# Designing a minibinder against a PIN domain-containing protein

The target is a PIN domain-containing protein with this sequence: MDNILIDTDVLMDFFFDREPFAQFSTEILNRCEEKRLNGFTTPVIICNVYYLLRKTAKHQLIIEKIKQLLSIIEIIEMDKDVVLDALNSEFKDFEDALQNFSAVQIGKINIILTRNIKDFKKSDLAILTPETYLKGKTSG

The starting binder is: SEEERFEEALKAFKEWGKRNGIEPIAFVDPPEPAAERLEALKRTMKYYVKDGLLPEEEYKKIVRQ

This is the structural model for those sequences.
């Protein structure tokens, strides 16, 4: 069973039901809820999601939606070593470095799902879109 | 069908949002039957009603499809 880190943009596609991407994001989260996939996020991603949702919604609804999400996926911890690894990295975007090194530190996450694959080109992990990931799993 | 009712309500909610410059949070809990998805969508829209963003009359039009 795969362990995957789900990036901000994939979660936003899901929250806003943004077609054509939402069909794939929703299927990823369906598999997480059904325990066919282990989904993870970070406190940094949750913070980003909260403030992106604040652009069109108010606090109480956002809190309820994030709680619903967190009933489906887990949060990985970020400690000082993760932050130092990100600071010392060649990543162009510090936030993306934080996500990458959080996944690396936990040791079991080998895949990051994102629509912005170029943002993670310095990563040693598998960087896939939800659509590409799901198509790779349809050989059955 | 309940699936058709959910899909029509979802589409109408998103179209209301588009008309009003609001990208609505359209997430519903994934795996449940269509009737439960519709009820989850109604709960979401009621937050928008309570917050003064979605007029009650628009809500009624959306959920009567």
């Amino acid at each position: 069973m795969d362990n995957i880190l789900i990036d901000t943009d994939v979660l936003m596609d899901f929250f806003f039901d943004r077609e054509p991407f939402a069909q794939f994001s929703t299927e990823i989260l369906n598999r997480c809820e059904e325990k066919r996939l282990n989904g993870f996020t970070t406190p940094v991603i949750i913070c980003n999601v909260y403030y992106l949702l604040r652009k069109t919604a108010k606090h109480q609804l956002i809190i309820e939606k994030i709680k619903q999400l967190l009933s489906i996926i887990e949060i990985i911890e970020m400690d000082k070593d993760v932050v130092l690894d990100a600071l010392n990295s060649e990543f162009k975007d510090f936030e993306d470095a934080l996500q990458n090194f959080s996944a690396v530190q936990i040791g079991k996450i080998n895949i990051i799902l994102t629509r912005n694959i170029k943002d993670f080109k310095k990563s040693d992990l598998a960087i896939l879109t939800p659509e590409t990931y799901l198509k790779g799993k349809t050989s059955g | 069908s309940e699936e058709e009712r959910f899909e029509e309500a979802l589409k109408a909610f998103k179209e209301w949002g588009k008309r009003n410059g609001i990208e609505p949070i359209a997430f519903v809990d994934p795996p449940e039957p269509a009737a439960e998805r519709l009820e989850a969508l109604k709960r979401t829209m009621k937050y928008y009603v309570k917050d003064g963003l979605l007029p009650e009359e628009e809500y009624k039009k959306i959920v009567r499809q």

All structures and binding effects described here are computed predictions, not experimental measurements.

## The binder's loop and second helix

The first candidate carries I25A. In the binder's loop, I25 rests against target L53, A57, L61 and K65. By the score, the candidate is inferior to the starting design, which remains the parent sequence, the one on which substitutions are made. No reliable complex is predicted, probably because alanine is too small to fill this largely hydrophobic site.

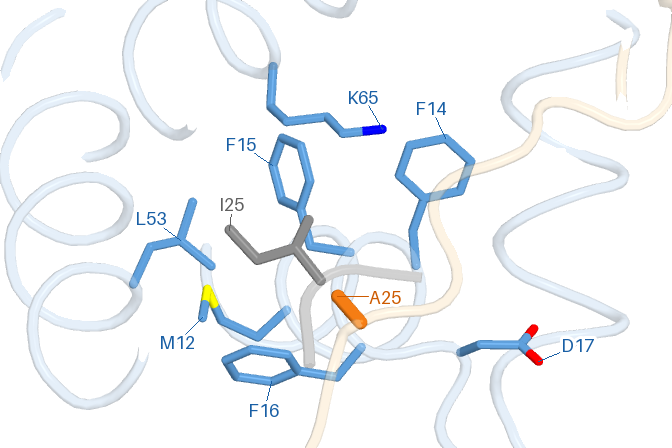
I25A overlaid on the parent's pose, with the old side chain in gray, the new one in orange and target residues, including F15, L53 and K65, in blue. Each close-up shows one of several predicted models, with close polar atoms joined by dashes; the text follows the consensus of the predictions, so the two can differ.

Next comes E23P. Binder E23 touches target F16, forms a salt bridge with R18 and hydrogen bonds through its backbone to T56. The result is inferior by the score, and the binder's placement is uncertain. Proline removes the charge and restricts the backbone, and either change could be responsible.

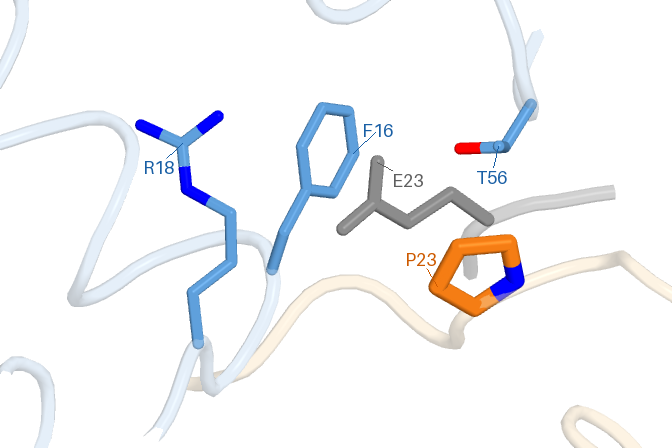
E23P beside target F16, R18 and T56.

D51N alters the binder's second helix, where D51 lies against target K58. This candidate also scores as inferior, with no dependable pose. Asparagine is close to aspartate in size but neutral, which suggests that a negative charge near the lysine matters.

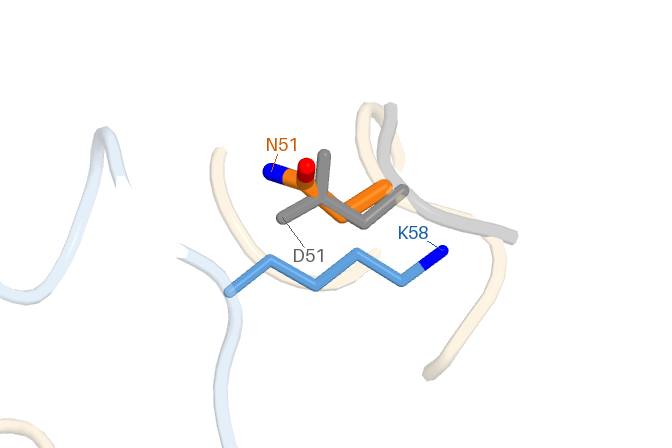
D51N overlaid on the parent's pose, next to target K58.

Y47G and D51W come together. Binder Y47 covers target Q60, L61 and E64, while D51 meets K58. The pair is inferior by the score, and its contacts cannot be assigned. Glycine removes a broad packing surface and may loosen the helix, while tryptophan replaces charge with bulk; their effects cannot be separated here.

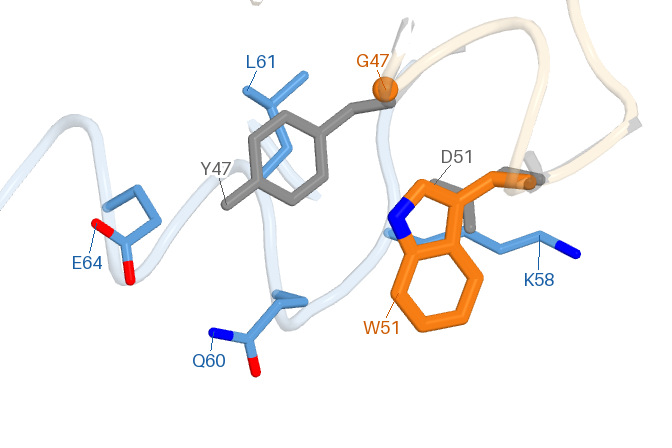
Y47G and D51W overlaid on the parent's pose, with target K58, Q60, L61 and E64.

Back in the loop, E23M is paired with A26G. Binder E23 contacts target F16, R18 and T56, and A26 shares a backbone hydrogen bond with target F15. The score rates the candidate inferior, so the parent sequence is unchanged. No clear binding mode emerges. Methionine cannot form the salt bridge, and glycine may make the loop too flexible.

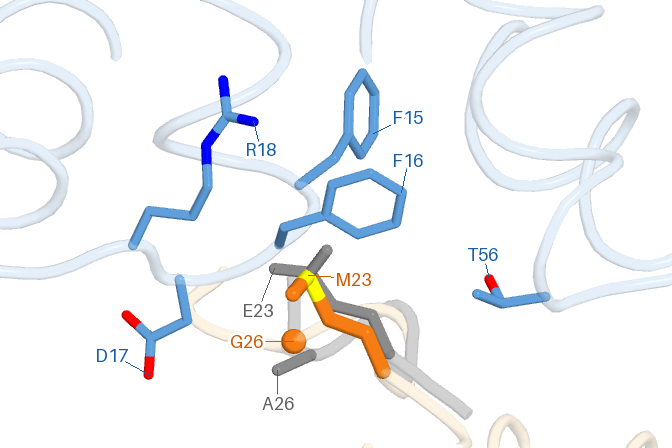
E23M and A26G near target F15, F16, R18 and T56.

## Around target F14, D17 and T26

The next substitutions are F27N and D29S. Binder F27 lies against target F14, F15, K65 and Q68, and its backbone hydrogen bonds to F15 and K65. Binder D29 has no consistent partner. This candidate is far superior by the score and becomes the parent sequence.

Binder N27 retains the packing against target F14 and F15 and the backbone bond to F15, and adds hydrogen bonds to D17, T26 and the backbone of F14. Binder S29 only grazes target T26 and N30, while binder P30 now reaches F14. An amide can both donate and accept hydrogen bonds, which plausibly suits this polar edge, though removing the charge at position 29 may also contribute.

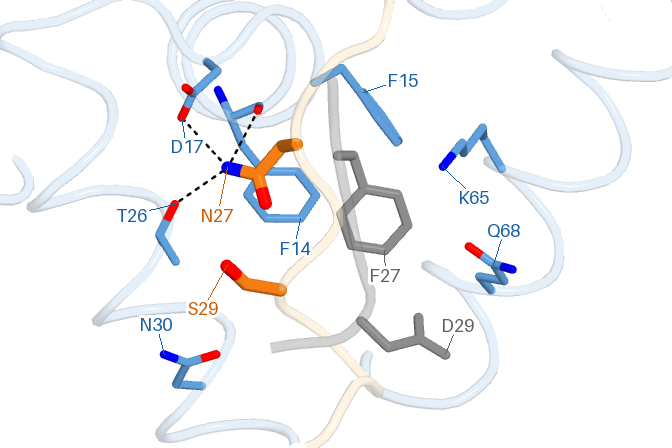
F27N and D29S among target F14, F15, D17, T26, N30 and K65.

L10K and P31K place lysines in the binder's first helix and loop. L10 makes only glancing contact with target D17, as P31 does with target E33. Superior by the score, the pair is carried forward. Binder K10 forms a salt bridge with D17, and K31 rests against E33. Binder N27 gains packing against D17, while I25 loses target A57 and P30 loses target I72. Positive charges near acidic residues are a likely explanation, but neither lysine is tested alone.

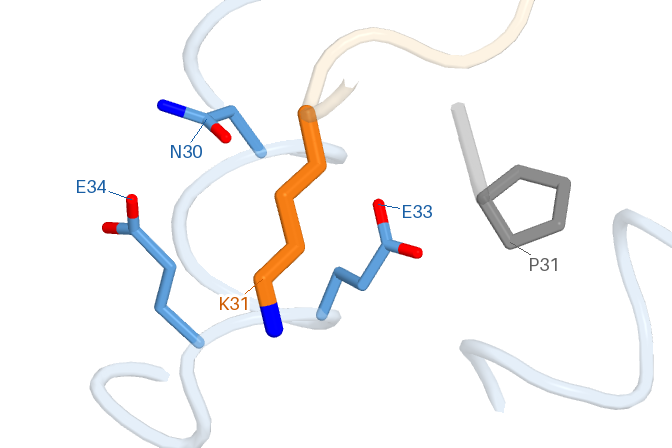
P31K with the earlier binder overlaid on the new pose, near target N30, E33 and E34.

Another candidate combines I25N with N27D. Binder I25 now sits among target F15, F16, L53, L61 and K65, and N27 hydrogen bonds to F14, F15 and T26 while touching D17. The outcome is far inferior by the score, and the binder cannot be placed reliably. Asparagine is probably too polar for the hydrophobic site. Aspartate at 27 lacks a side-chain hydrogen bond donor and may also repel target D17.

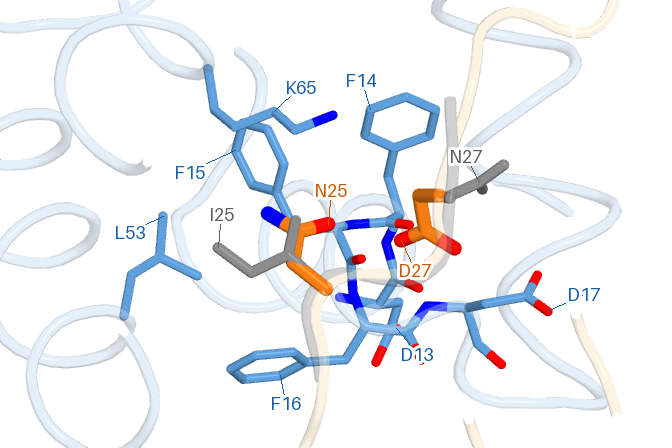
I25N and N27D overlaid on the parent's pose, with target F14, F15, D17, L53 and K65.

## The central loop and its flanks

P30S and Y47E change separate parts of the binder. P30 contacts target T26 and N30, and Y47 contacts target Q60 and L61. The candidate is about level with the parent sequence by the score and is not kept. Binder S30 hydrogen bonds to N30, while E47 retains only L61. Both substitutions may be tolerated, or a gain from one may offset a loss from the other.

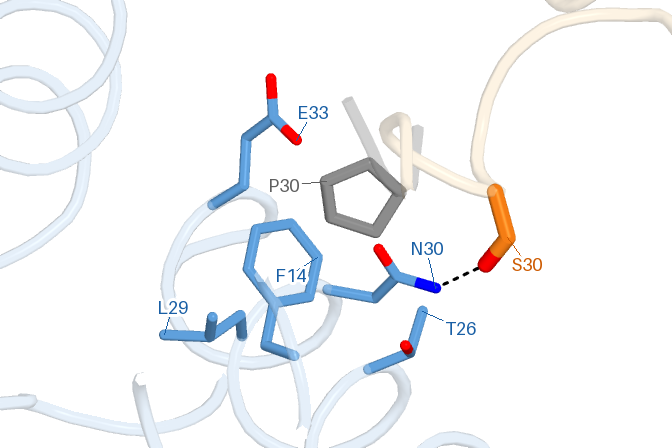
P30S near target F14, T26, N30 and E33.

N27F restores the starting residue at a position where binder N27 engages target F14, F15, D17 and T26. It proves inferior by the score. The ring still lies against F14 and F15, and the backbone bond to F15 survives, but the hydrogen bonds to F14 and T26 and the contact with D17 disappear. This single substitution shows that asparagine itself contributes, most likely through those polar interactions.

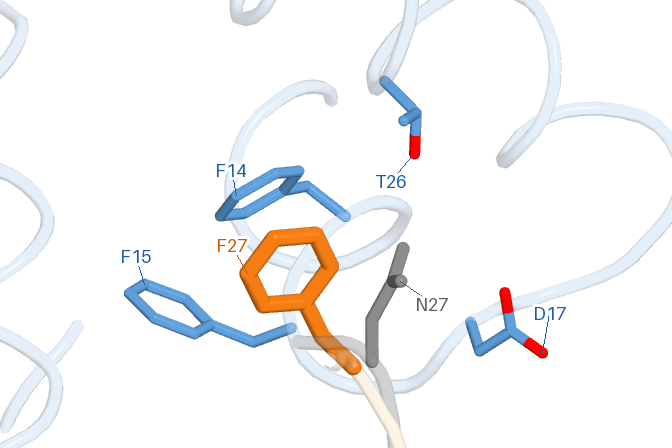
N27F with target F14, F15, D17 and T26.

N27F is then combined with P33F, replacing both that hydrogen-bonding asparagine and a binder proline with no lasting target contact. By the score, this candidate is far inferior. Binder F27 resumes its starting contacts with target F14, F15, K65 and Q68, and the backbone of binder K31 gains a hydrogen bond to target E33. Binder F33 finds no stable partner. The contacts do not explain the larger loss than with N27F alone; perhaps the proline helps shape the loop.

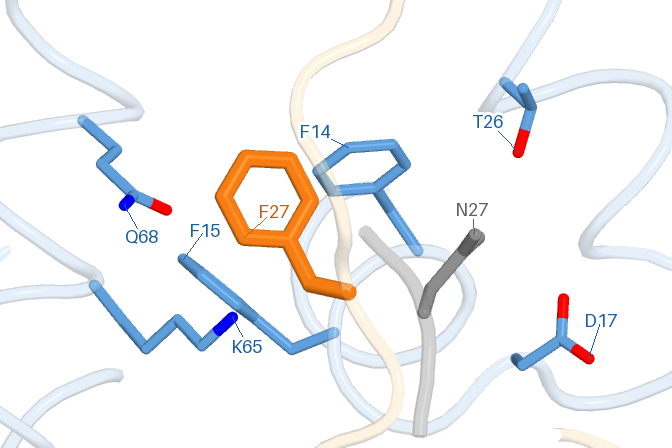
N27F among target F14, F15, D17, T26, K65 and Q68.

E23W and D51W replace the binder's acidic residues facing target R18 and K58, respectively. The pair scores as far inferior and yields no trustworthy complex. Losing charge complementarity at both sites is a plausible cause, and the large rings may also be hard to accommodate.

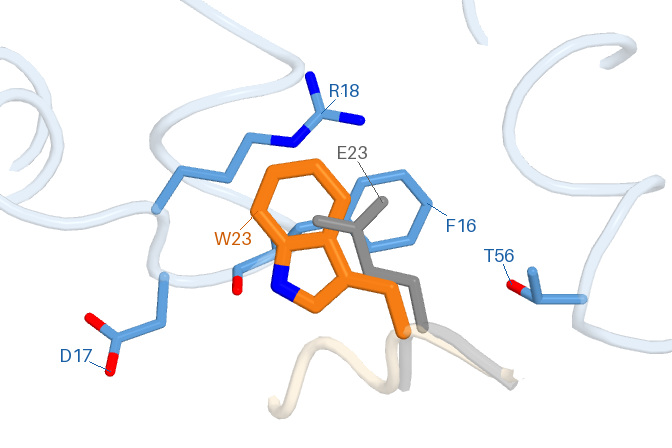
E23W overlaid on the parent's pose, beside target F16, R18 and T56.

I25M changes the binder residue nestled among target F15, F16, L53, L61 and K65. The score is essentially unchanged, and the parent sequence keeps isoleucine. Methionine holds all these contacts except F15, and binder N27 loses its backbone bond to F15. Taken with the alanine and asparagine candidates, this suggests that the site needs a sizeable hydrophobic side chain but allows some variation in shape.

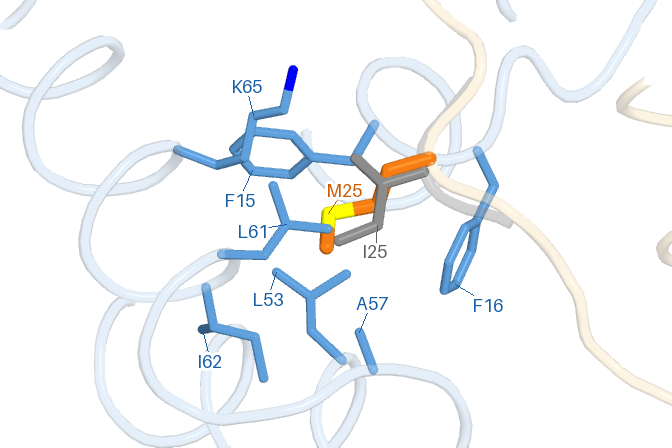
I25M among target F15, F16, L53, L61 and K65.

With N27Y, a ring bearing a hydroxyl replaces the binder amide that hydrogen bonds to target F14 and T26. The candidate is inferior by the score. Like phenylalanine, Y27 keeps the packing against F14 and F15 and the backbone bond to F15, but its hydroxyl apparently cannot stand in for the shorter amide. Elsewhere, binder Y48 reaches target A57, the backbone of D51 bonds to target K58, and binder K14 loses its packing against D17.

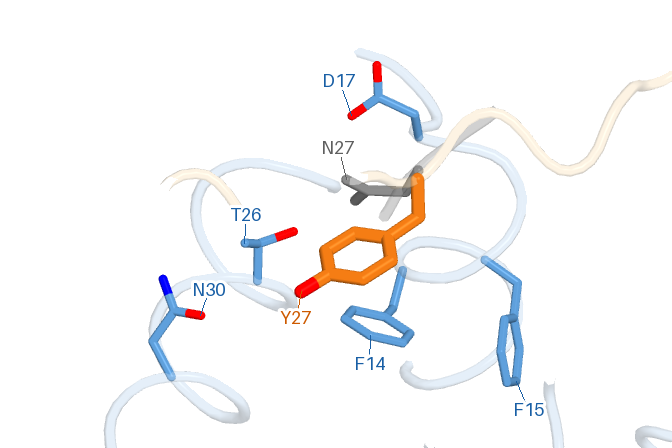
N27Y near target F14, F15, D17, T26 and N30.

D51W now appears alone, at the binder position that meets target K58. It is far inferior by the score, with no well-defined pose. This substitution is therefore enough for a large loss without E23W. Since both asparagine and tryptophan fare poorly here, the missing negative charge is the simplest shared explanation.

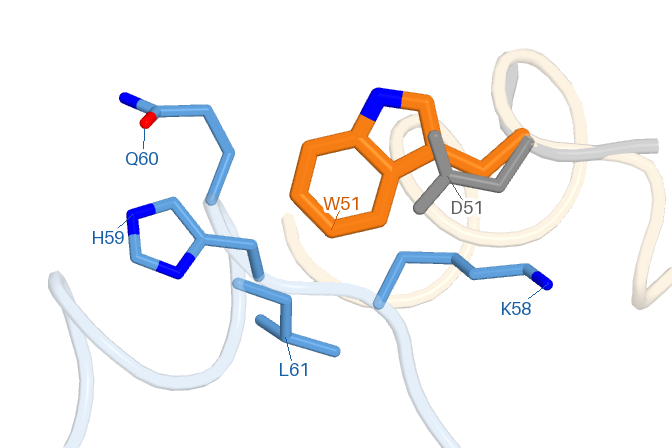
D51W overlaid on the parent's pose, with target K58, H59, Q60 and L61.

N27I and V28F alter neighbors in the binder's loop. N27 contacts target F14, F15, D17 and T26, whereas V28 only brushes F14. The score marks the pair as inferior. Binder I27 rests against target F14, F15 and K65 without hydrogen bonds, and F28 meets D17. Binder K10 loses its packing against D17, and I25 loses F15 and F16. The result fits a preference for asparagine at 27, although the added ring may also disturb nearby contacts.

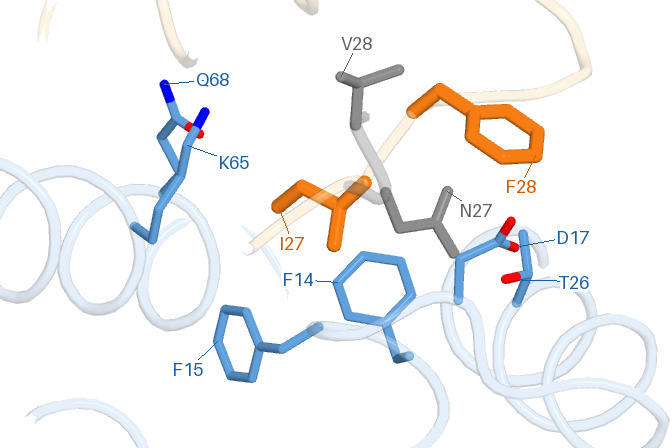
N27I and V28F with target F14, F15, D17, T26 and K65.

## The target helix from T26 to E33

K31R exchanges the binder lysine lying against target E33 for another basic residue. The two sequences are comparable by the score, so lysine stays. Binder R31 keeps the contact and adds a salt bridge to E33. Either positive side chain may serve about equally well, as salt bridges exposed to water often contribute little.

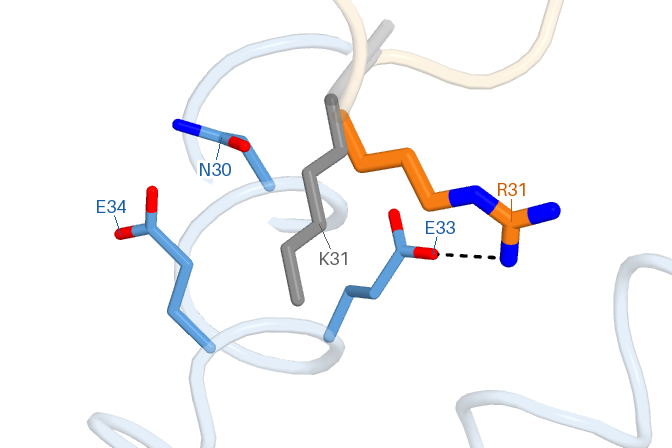
K31R beside target N30, E33 and E34.

P30Y replaces the binder proline that touches target T26 and N30. This candidate is superior by the score and becomes the parent sequence. Binder Y30 lies against T26 and no longer against N30, so the contacts alone do not explain the gain. The ring may cover the helix surface better, or removing proline may let the loop relax.

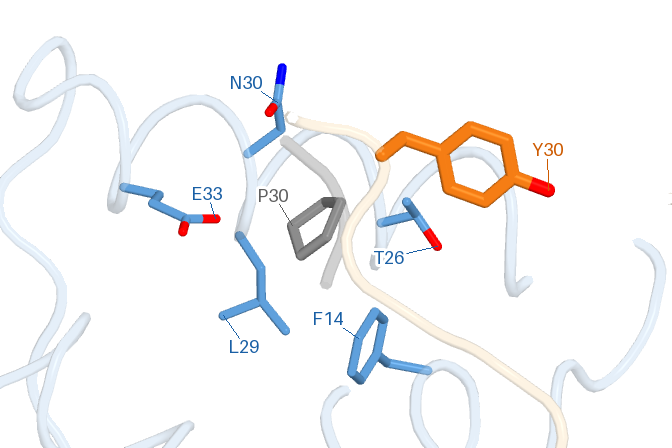
P30Y near target F14, T26, L29, N30 and E33.

## The interface as a whole

The best design carries L10K, F27N, D29S, P30Y and P31K, and is far superior to the start by the score. Its sequence is: SEEERFEEAKKAFKEWGKRNGIEPIANVSYKEPAAERLEALKRTMKYYVKDGLLPEEEYKKIVRQ

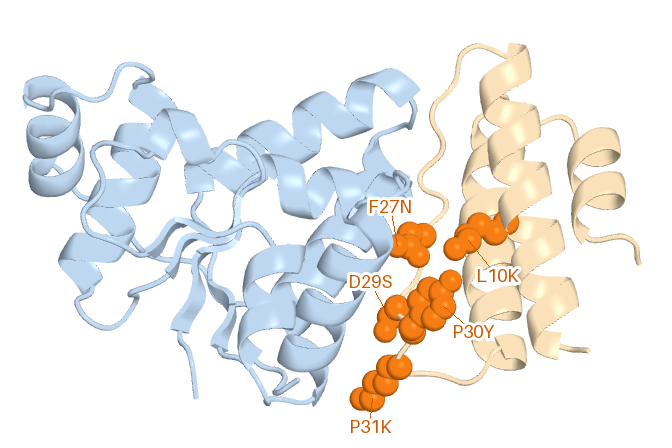
The final complex, with the target in pale blue, the binder in pale orange and side chains that differ from the start as orange spheres.

The predictions favor a binder loop that combines hydrophobic packing with hydrogen bonding. Position 25 needs a sizeable nonpolar side chain, isoleucine or methionine, against target F16, L53 and L61. The backbone at 26 and 27 pairs with target F15, and asparagine at 27 bonds to target F14 and T26. Tyrosine is preferred to proline at 30. In the binder's second helix, T44, Y47 and Y48 cover target L61, though none is tested alone.

Around this center, the predictions favor complementary charges: binder E23 and D51 near target R18 and K58, binder K10 and K14 near target D17, and lysine or arginine at 31 near target E33, which also hydrogen bonds to binder S29. They argue against small or polar residues at 25, aromatic, aliphatic or acidic replacements at 27, loss of the negative charge at 23 or 51, and probably phenylalanine in place of binder P33.